# Designing a nanobody against a 2Fe-2S ferredoxin

The target is a 2Fe-2S ferredoxin from Bacteroidota, a member of a class of small iron-sulfur proteins known for carrying electrons. The sequence used here may be a single domain of the protein.

Target sequence: MRELHDTCPWVIMICEGSKCSRLQKDLRRTFKSELKERGLKREVELVEMECTSRCKQGPVIAIQPANLWLGEVRETNVPQIIDEMFREEPA

Starting nanobody (VHH): QVQLVESGGGLVQPRGSLRLSCAASGFTGSYFAASWYRQAPGKEREMVSTIRVLRDRTNYSDSVKGRFTISRDNAKNTVYLHMNSLKPEDTAVYYCNARILFQNPWGQGTQVTVSS

Backbone model:
Amino acid sequence: MRELHDTCPWVIMICEGSKCSRLQKDLRRTFKSELKERGLKREVELVEMECTSRCKQGPVIAIQPANLWLGEVRETNVPQIIDEMFREEPA
Amino acid sequence: QVQLVESGGGLVQPRGSLRLSCAASGFTGSYFAASWYRQAPGKEREMVSTIRVLRDRTNYSDSVKGRFTISRDNAKNTVYLHMNSLKPEDTAVYYCNARILFQNPWGQGTQVTVSS
Repeated sequence: MRELHDTCPWVIMICEGSKCSRLQKDLRRTFKSELKERGLKREVELVEMECTSRCKQGPVIAIQPANLWLGEVRETNVPQIIDEMFREEPA
Repeated sequence: QVQLVESGGGLVQPRGSLRLSCAASGFTGSYFAASWYRQAPGKEREMVSTIRVLRDRTNYSDSVKGRFTISRDNAKNTVYLHMNSLKPEDTAVYYCNARILFQNPWGQGTQVTVSS
């Protein structure tokens, strides 16, 4: 086995479970479009994940490496999430 | 909902060492950045150190560089401040702050006193 390189520093895992997909279609596409518009395609990898038994709180995403799990995520939340991921810390 | 609790403060002699801890409780502790600030009597609160979750990038104020080290333990949702070569001017209440998605909680503070 070997370590892969040329990877993004952030990963957003998006639930593909049938309930999550039905509640908010195209969430992955909305993330992809927003990241592209901001020039952040190389900073965030979007990955699909299977149901994690959180369907009642869907749509579900997980943000790594922060280990941040969010439920009830809608397309309108996407800009805010990306803003917070990339906000600079005060000096 | 998320609460930060500092611990590890106390009275220490000059050139001594101390480790502060900042434990998060509430939902599982995911933060984008965590910071230590301090406030001495009659002074404004000032940044001491910051650690970002991404690559554990650290930053320090000039007054503590080379003497203090910030670190974290992901499994425990805990951030540490290792303070070495302590000086009387390091005497302050030390506060933990975390930047979490849509939340920016503060701890209650822990007193550090460096006697002369």

Numbering is sequential along each chain and follows no antibody scheme. The site on the target includes strand residues Trp10, Leu68 and Leu70, loop residues Pro9, Pro65 and Ala66, and a helix bearing Ile81, Glu84 and Met85. Beyond that helix lies a charged tail containing Arg87, Glu88 and Glu89. The nanobody meets this surface mainly through its three binding loops, CDR1, CDR2 and CDR3.

Every structure and every verdict on binding here comes from a prediction, with nothing measured.

## Trial 1: Arg99→His

Arg99→His, in CDR3, comes out behind the starting design in the prediction. The binder's arginine hydrogen-bonds to the backbone of target Glu84 and Arg87 and forms a salt bridge with Glu89, although it also sits near the like charge of Arg87. The histidine variant cannot be placed reliably on the target. Shorter and mostly uncharged, histidine is probably a poor substitute in this polar network, and Arg99 stays.

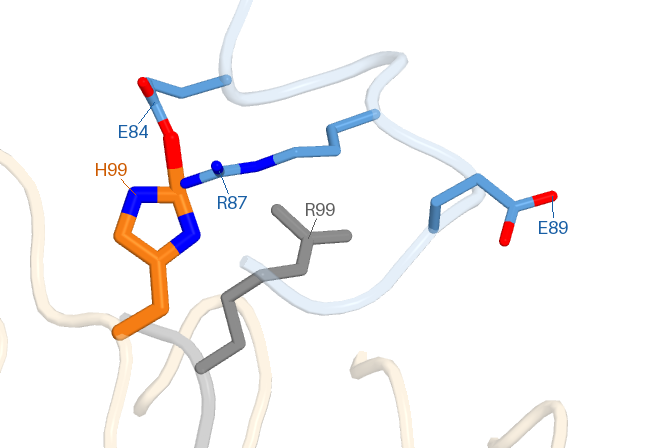
Arg99→His beside target Glu84, Arg87 and Glu89, with the old side chain gray, the new one orange and target residues blue. Here and below, any dashes link polar atoms that lie close in one sampled model; the text goes by what most predictions agree on, which may be fewer bonds.

## Trial 2: Ala33→Asn

The CDR1 change Ala33→Asn is computed to be unfavorable. Alanine rests its methyl group against target Glu89, while the asparagine variant yields no trustworthy binding arrangement. A larger polar group may be hard to fit beside the target's tail. Alanine is kept.

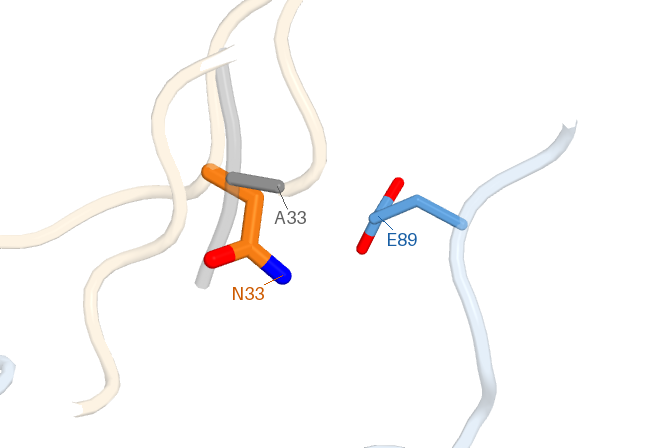
Ala33→Asn near target Glu89, with the variant laid onto the earlier design's pose.

## Trial 3: Ala33→Lys

Ala33→Lys is inferior by the score to the starting design. A positive charge might seem a natural partner for target Glu89, which alanine only touches, but the prediction settles on no dependable pose. Opposite charges help only when the side chain has room to position them, and that room may be lacking here.

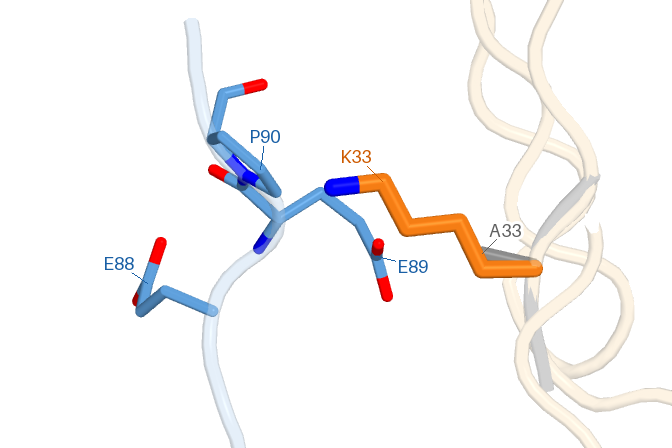
Ala33→Lys overlaid on the earlier design's pose, with target Glu88, Glu89 and Pro90.

## Trial 4: Leu54→Tyr

With Leu54→Tyr in CDR2, the design comes out far ahead in the prediction. Leucine lies against target Pro9, Trp10 and Pro65. Tyrosine keeps Pro9 and Trp10, leaves Pro65, and reaches Phe86 and Glu43, hydrogen-bonding to the latter. An aromatic ring tipped with a hydroxyl seems well suited to a nonpolar patch with an acidic edge.

Nearby, binder Arg52 gains a hydrogen bond to the backbone of target Arg87 and contact with Glu88, and binder Arg55 meets target Pro9. Binder Phe32, Leu101 and Phe102 lose touch with target Ala66, Leu68 and Glu84, respectively. Tyr54 is carried forward.

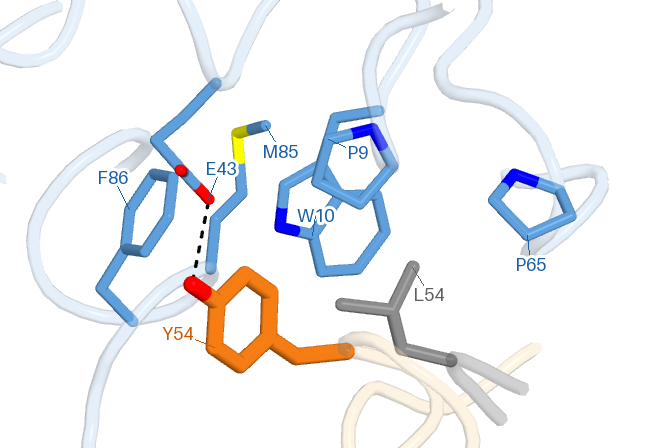
Leu54→Tyr among target Pro9, Trp10, Glu43, Pro65 and Phe86.

## Trial 5: Val53→Leu

Val53→Leu, next door in CDR2, is superior by the score to the best design so far. Both side chains contact target Trp10, Pro65 and Ala66, so the longer leucine may simply fill the same nonpolar space more fully.

Binder Phe32 regains target Ala66, and framework Met47 touches target Ala91. Binder Ser30 trades its hydrogen bonds to the backbone of target Ala66 and Asn67, and its contact with Leu68, for a backbone-to-backbone bond with Ala66. Leu53 joins Tyr54 in the design.

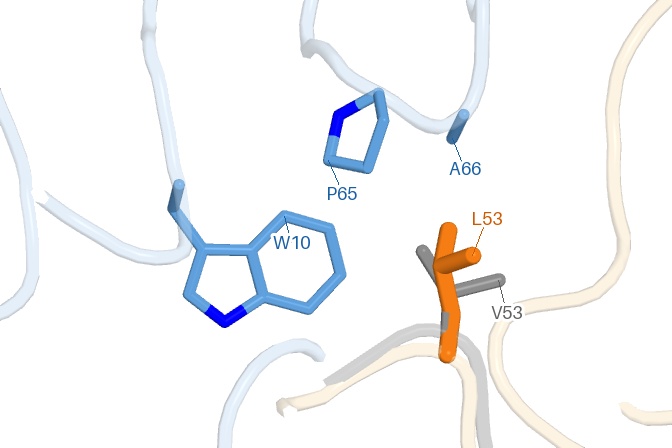
Val53→Leu with target Trp10, Pro65 and Ala66.

## Trial 6: Leu53→Tyr

Leu53→Tyr is computed to be strongly unfavorable. Leucine nestles against target Trp10, Pro65 and Ala66, whereas the tyrosine variant has no convincing placement. Taken with the valine result, this suggests a space that welcomes a medium aliphatic side chain but cannot take a long, rigid ring. Leu53 remains.

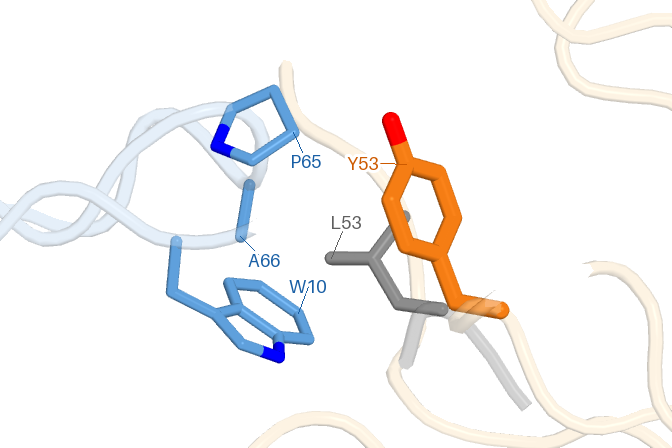
Leu53→Tyr beside target Trp10, Pro65 and Ala66.

## Trial 7: Tyr54→Gln

The Tyr54→Gln variant comes out far behind in the prediction. Glutamine still touches target Pro9 and Trp10 and still hydrogen-bonds to Glu43, but the packing against Glu43 and Phe86 is gone. Binder Arg52 also loses its hydrogen bond to the backbone of target Phe86 and its contact with Glu88, while binder Arg57 gains a salt bridge to that glutamate.

Because the bond to Glu43 survives, much of tyrosine's value probably lies in its ring. Tyr54 is retained.

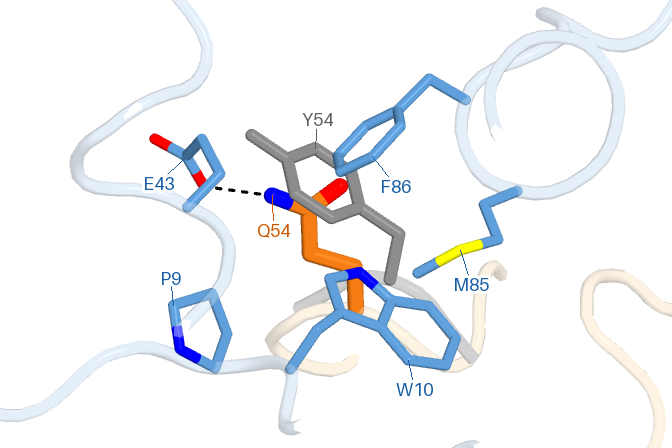
Tyr54→Gln with target Pro9, Trp10, Glu43 and Phe86.

## Trial 8: Phe32→Ile/Tyr54→Arg/Arg55→Thr/Leu101→Thr

Together, Phe32→Ile/Tyr54→Arg/Arg55→Thr/Leu101→Thr are far inferior by the score and are discarded. In the best design so far, binder Phe32 sits among target Trp10, Ile63, Ala66, Leu68, Glu84 and Met85, and binder Leu101 covers target Leu68, Leu70, Ile81 and Glu84. Binder Tyr54 and Arg55 both engage target Pro9 and Glu43, the arginine forming a salt bridge to the glutamate.

The variant gives no reliable complex. It alters aromatic, aliphatic and charged contacts across all three loops, so no single change can be blamed.

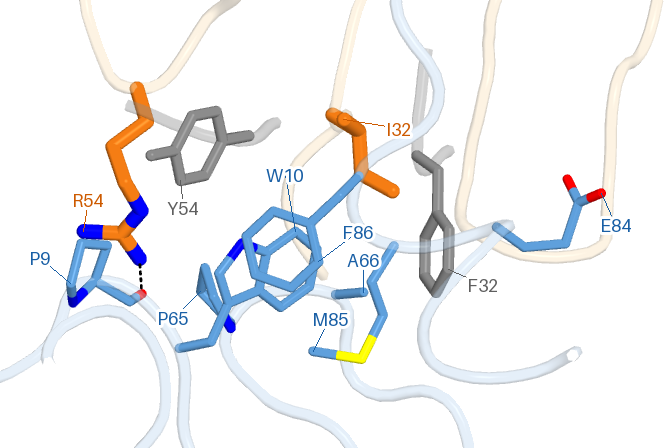
Phe32→Ile and Tyr54→Arg near target Pro9, Trp10, Ala66, Glu84, Met85 and Phe86.

## Trial 9: Gly29→Val/Tyr54→Lys/Arg55→Lys/Phe102→Tyr

The prediction puts Gly29→Val/Tyr54→Lys/Arg55→Lys/Phe102→Tyr far behind. Beforehand, binder Gly29 grazes target Ala66 and Asn67, binder Phe102 leans on target Gln80, and the two CDR2 residues engage target Pro9 and Glu43. Afterward, the binder's position is uncertain. Losing the ring at 54 is a plausible cause given trial 7, but the other changes may contribute. None is kept.

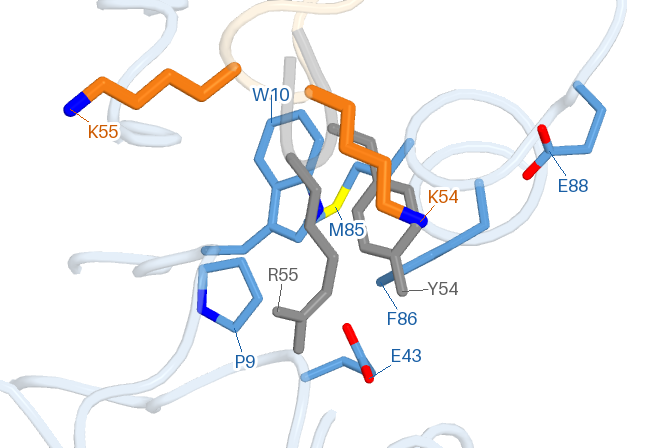
Tyr54→Lys and Arg55→Lys with target Pro9, Trp10, Glu43, Phe86 and Glu88.

## Trial 10: Arg99→Tyr

Arg99→Tyr is computed to be highly unfavorable. In the best design so far, this CDR3 arginine forms salt bridges with target Glu84 and Glu89 and hydrogen bonds to the backbone of Glu84 and Arg87. Tyrosine merely rests against Glu84 and Arg87. Binder Ala33 and Thr50 also lose target Glu89, and binder Met47 loses target Ala91. Arg99, which stays, thus appears to help hold the target's tail against the nanobody.

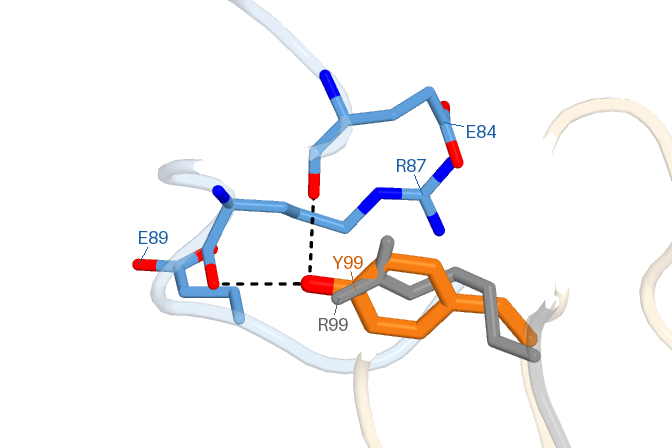
Arg99→Tyr beside target Glu84, Arg87 and Glu89.

## Trial 11: Ala33→Gln

By the score, Ala33→Gln is inferior to the best design so far. Glutamine touches target Glu89 as alanine does, and binder Arg52 even gains a salt bridge with target Glu88, so the contacts do not explain the result. With asparagine, lysine and glutamine all behind, the simplest inference is that this position prefers a small side chain.

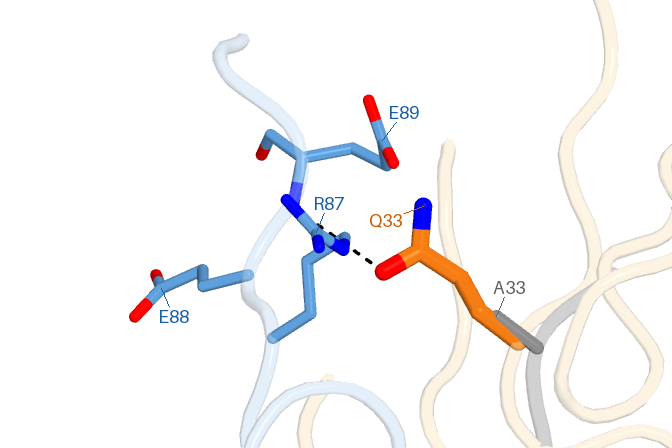
Ala33→Gln with target Arg87, Glu88 and Glu89.

## Trial 12: Ser30→Thr

Ser30→Thr, in CDR1, comes out about level in the prediction and is not adopted in this trial. Either residue touches target Ala66 and makes a backbone-to-backbone hydrogen bond with it. That bond uses no side-chain atoms, which may be why an extra methyl group matters little.

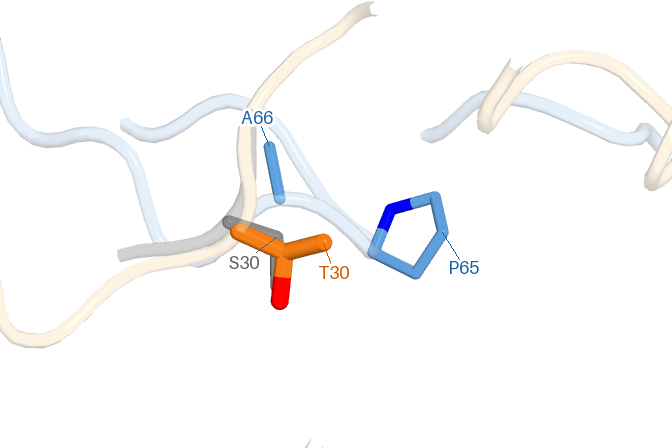
Ser30→Thr next to target Pro65 and Ala66.

## Trial 13: Ser30→Met/Phe32→Thr/Tyr54→Trp/Arg99→Gln

The combination Ser30→Met/Phe32→Thr/Tyr54→Trp/Arg99→Gln is computed to be very unfavorable and is dropped. No credible pose emerges to show new contacts. The changes replace the serine beside target Ala66, both aromatic residues on target Trp10, and the arginine that bridges target Glu84 and Glu89. With so much altered, the trial cannot tell us whether tryptophan alone would suit position 54.

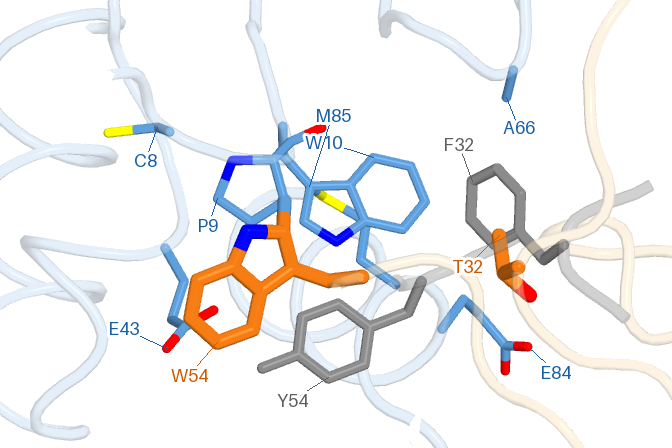
Tyr54→Trp and Phe32→Thr among target Pro9, Trp10, Glu43, Ala66, Glu84 and Met85.

## Trial 14: Ser30→Thr/Tyr31→Phe/Ile100→Glu/Gln103→Leu

The combination Ser30→Thr/Tyr31→Phe/Ile100→Glu/Gln103→Leu comes out ahead in the prediction, and all four changes are carried forward. In CDR1, Thr30 keeps the backbone bond to target Ala66, though it no longer packs against that residue. In CDR3, Glu100 brushes target Leu68, where isoleucine has no consistent contact. Binder positions 31 and 103 make no lasting contact before or after, while binder Phe102 shifts from target Gln80 to Leu70.

That shift gives the ring a more hydrophobic partner, and subtle reshaping of the loops may be involved. The contacts offer no firm explanation, and no single change can take the credit.

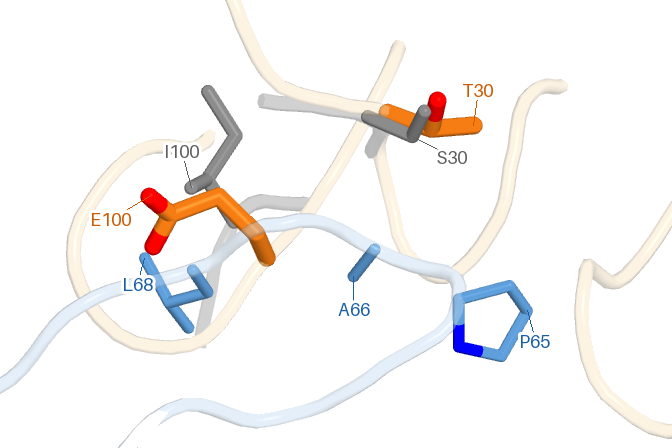
Ser30→Thr and Ile100→Glu with target Pro65, Ala66 and Leu68.

## Trial 15: Glu100→Phe

Glu100→Phe is inferior by the score, so glutamate stays. Its light touch on target Leu68 disappears, and phenylalanine finds no steady partner, although binder Phe27 now reaches Leu68. These small shifts leave the outcome unexplained. An effect on the shape of CDR3 is possible.

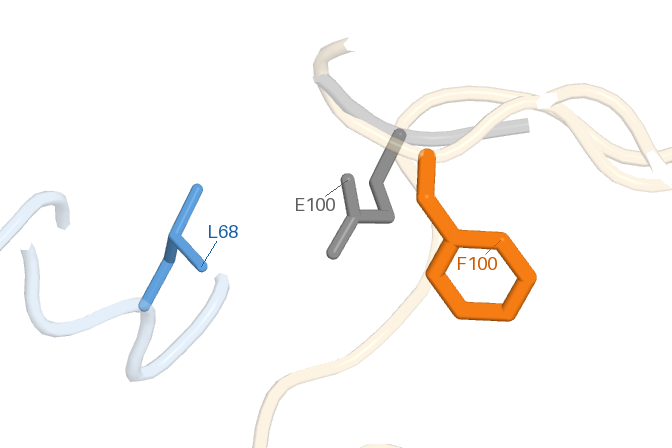
Glu100→Phe near target Leu68.

## Trial 16: Gly29→Leu/Thr30→Asp/Asn59→His/Leu101→Glu

With Gly29→Leu/Thr30→Asp/Asn59→His/Leu101→Glu, the design falls far behind in the prediction. Before the changes, binder Gly29 and Asn59 only skim the target, Thr30 bonds to it through the backbone, and Leu101 lies on target Leu68, Leu70, Ile81 and Glu84. The variant cannot be positioned with confidence. Glutamate at 101 would put a negative charge on a largely hydrophobic patch beside another acid, making it a reasonable suspect, though it is not tested alone.

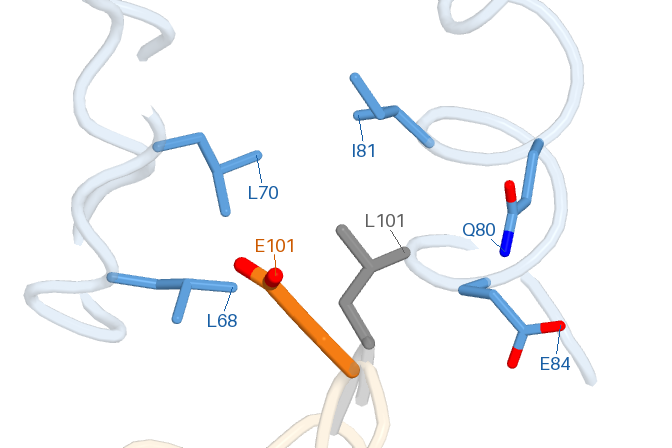
Leu101→Glu laid onto the earlier design's pose, with target Leu68, Leu70, Gln80, Ile81 and Glu84.

## What this target wants from a binder

The best design overall is that of trial 14, which carries Ser30→Thr/Tyr31→Phe/Val53→Leu/Leu54→Tyr/Ile100→Glu/Gln103→Leu. It comes out far ahead of the start in the prediction, and its interface is modelled with confidence.

Final sequence: QVQLVESGGGLVQPRGSLRLSCAASGFTGTFFAASWYRQAPGKEREMVSTIRLYRDRTNYSDSVKGRFTISRDNAKNTVYLHMNSLKPEDTAVYYCNARELFLNPWGQGTQVTVSS

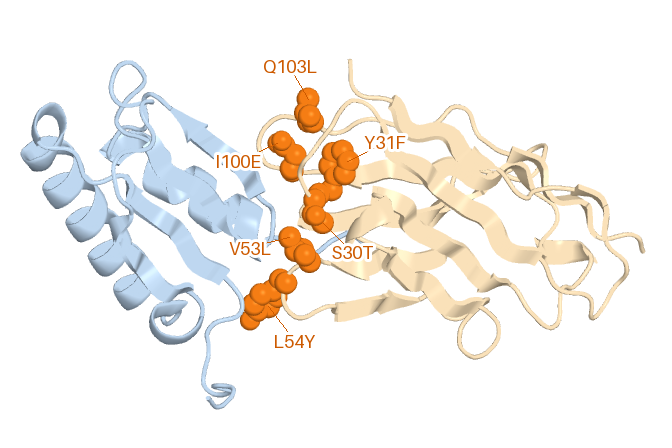
The whole final complex, with the target pale blue, the binder pale orange and side chains that differ from the start shown as orange spheres.

The predictions favor a binder that covers the nonpolar surface around target Trp10 with closely fitting side chains. The clearest evidence is in CDR2: tyrosine at 54 spans target Pro9, Trp10 and Phe86 while bonding to Glu43, and leucine at 53 fits against Trp10, Pro65 and Ala66. Binder Phe32 and Leu101 extend this hydrophobic cover toward target Leu68 and the helix, although neither is changed in isolation.

Around that core, the predictions favor arginine at binder position 99, paired with target Glu84 and Glu89, and a small alanine at 33 beside the tail. In the modelled complex, binder Arg55 pairs with target Glu43, and binder Arg52 bonds to the backbone of target Phe86 and Arg87. Binder position 30 bonds through its own backbone and accepts serine or threonine.

The predictions argue against larger polar residues at 33, tyrosine at 53, giving up the ring at 54, and exchanging Arg99 for histidine or tyrosine. Every combination that disturbs Phe32 or Leu101 is also computed to be strongly unfavorable, so the cautious choice is to keep the first aromatic and the second hydrophobic.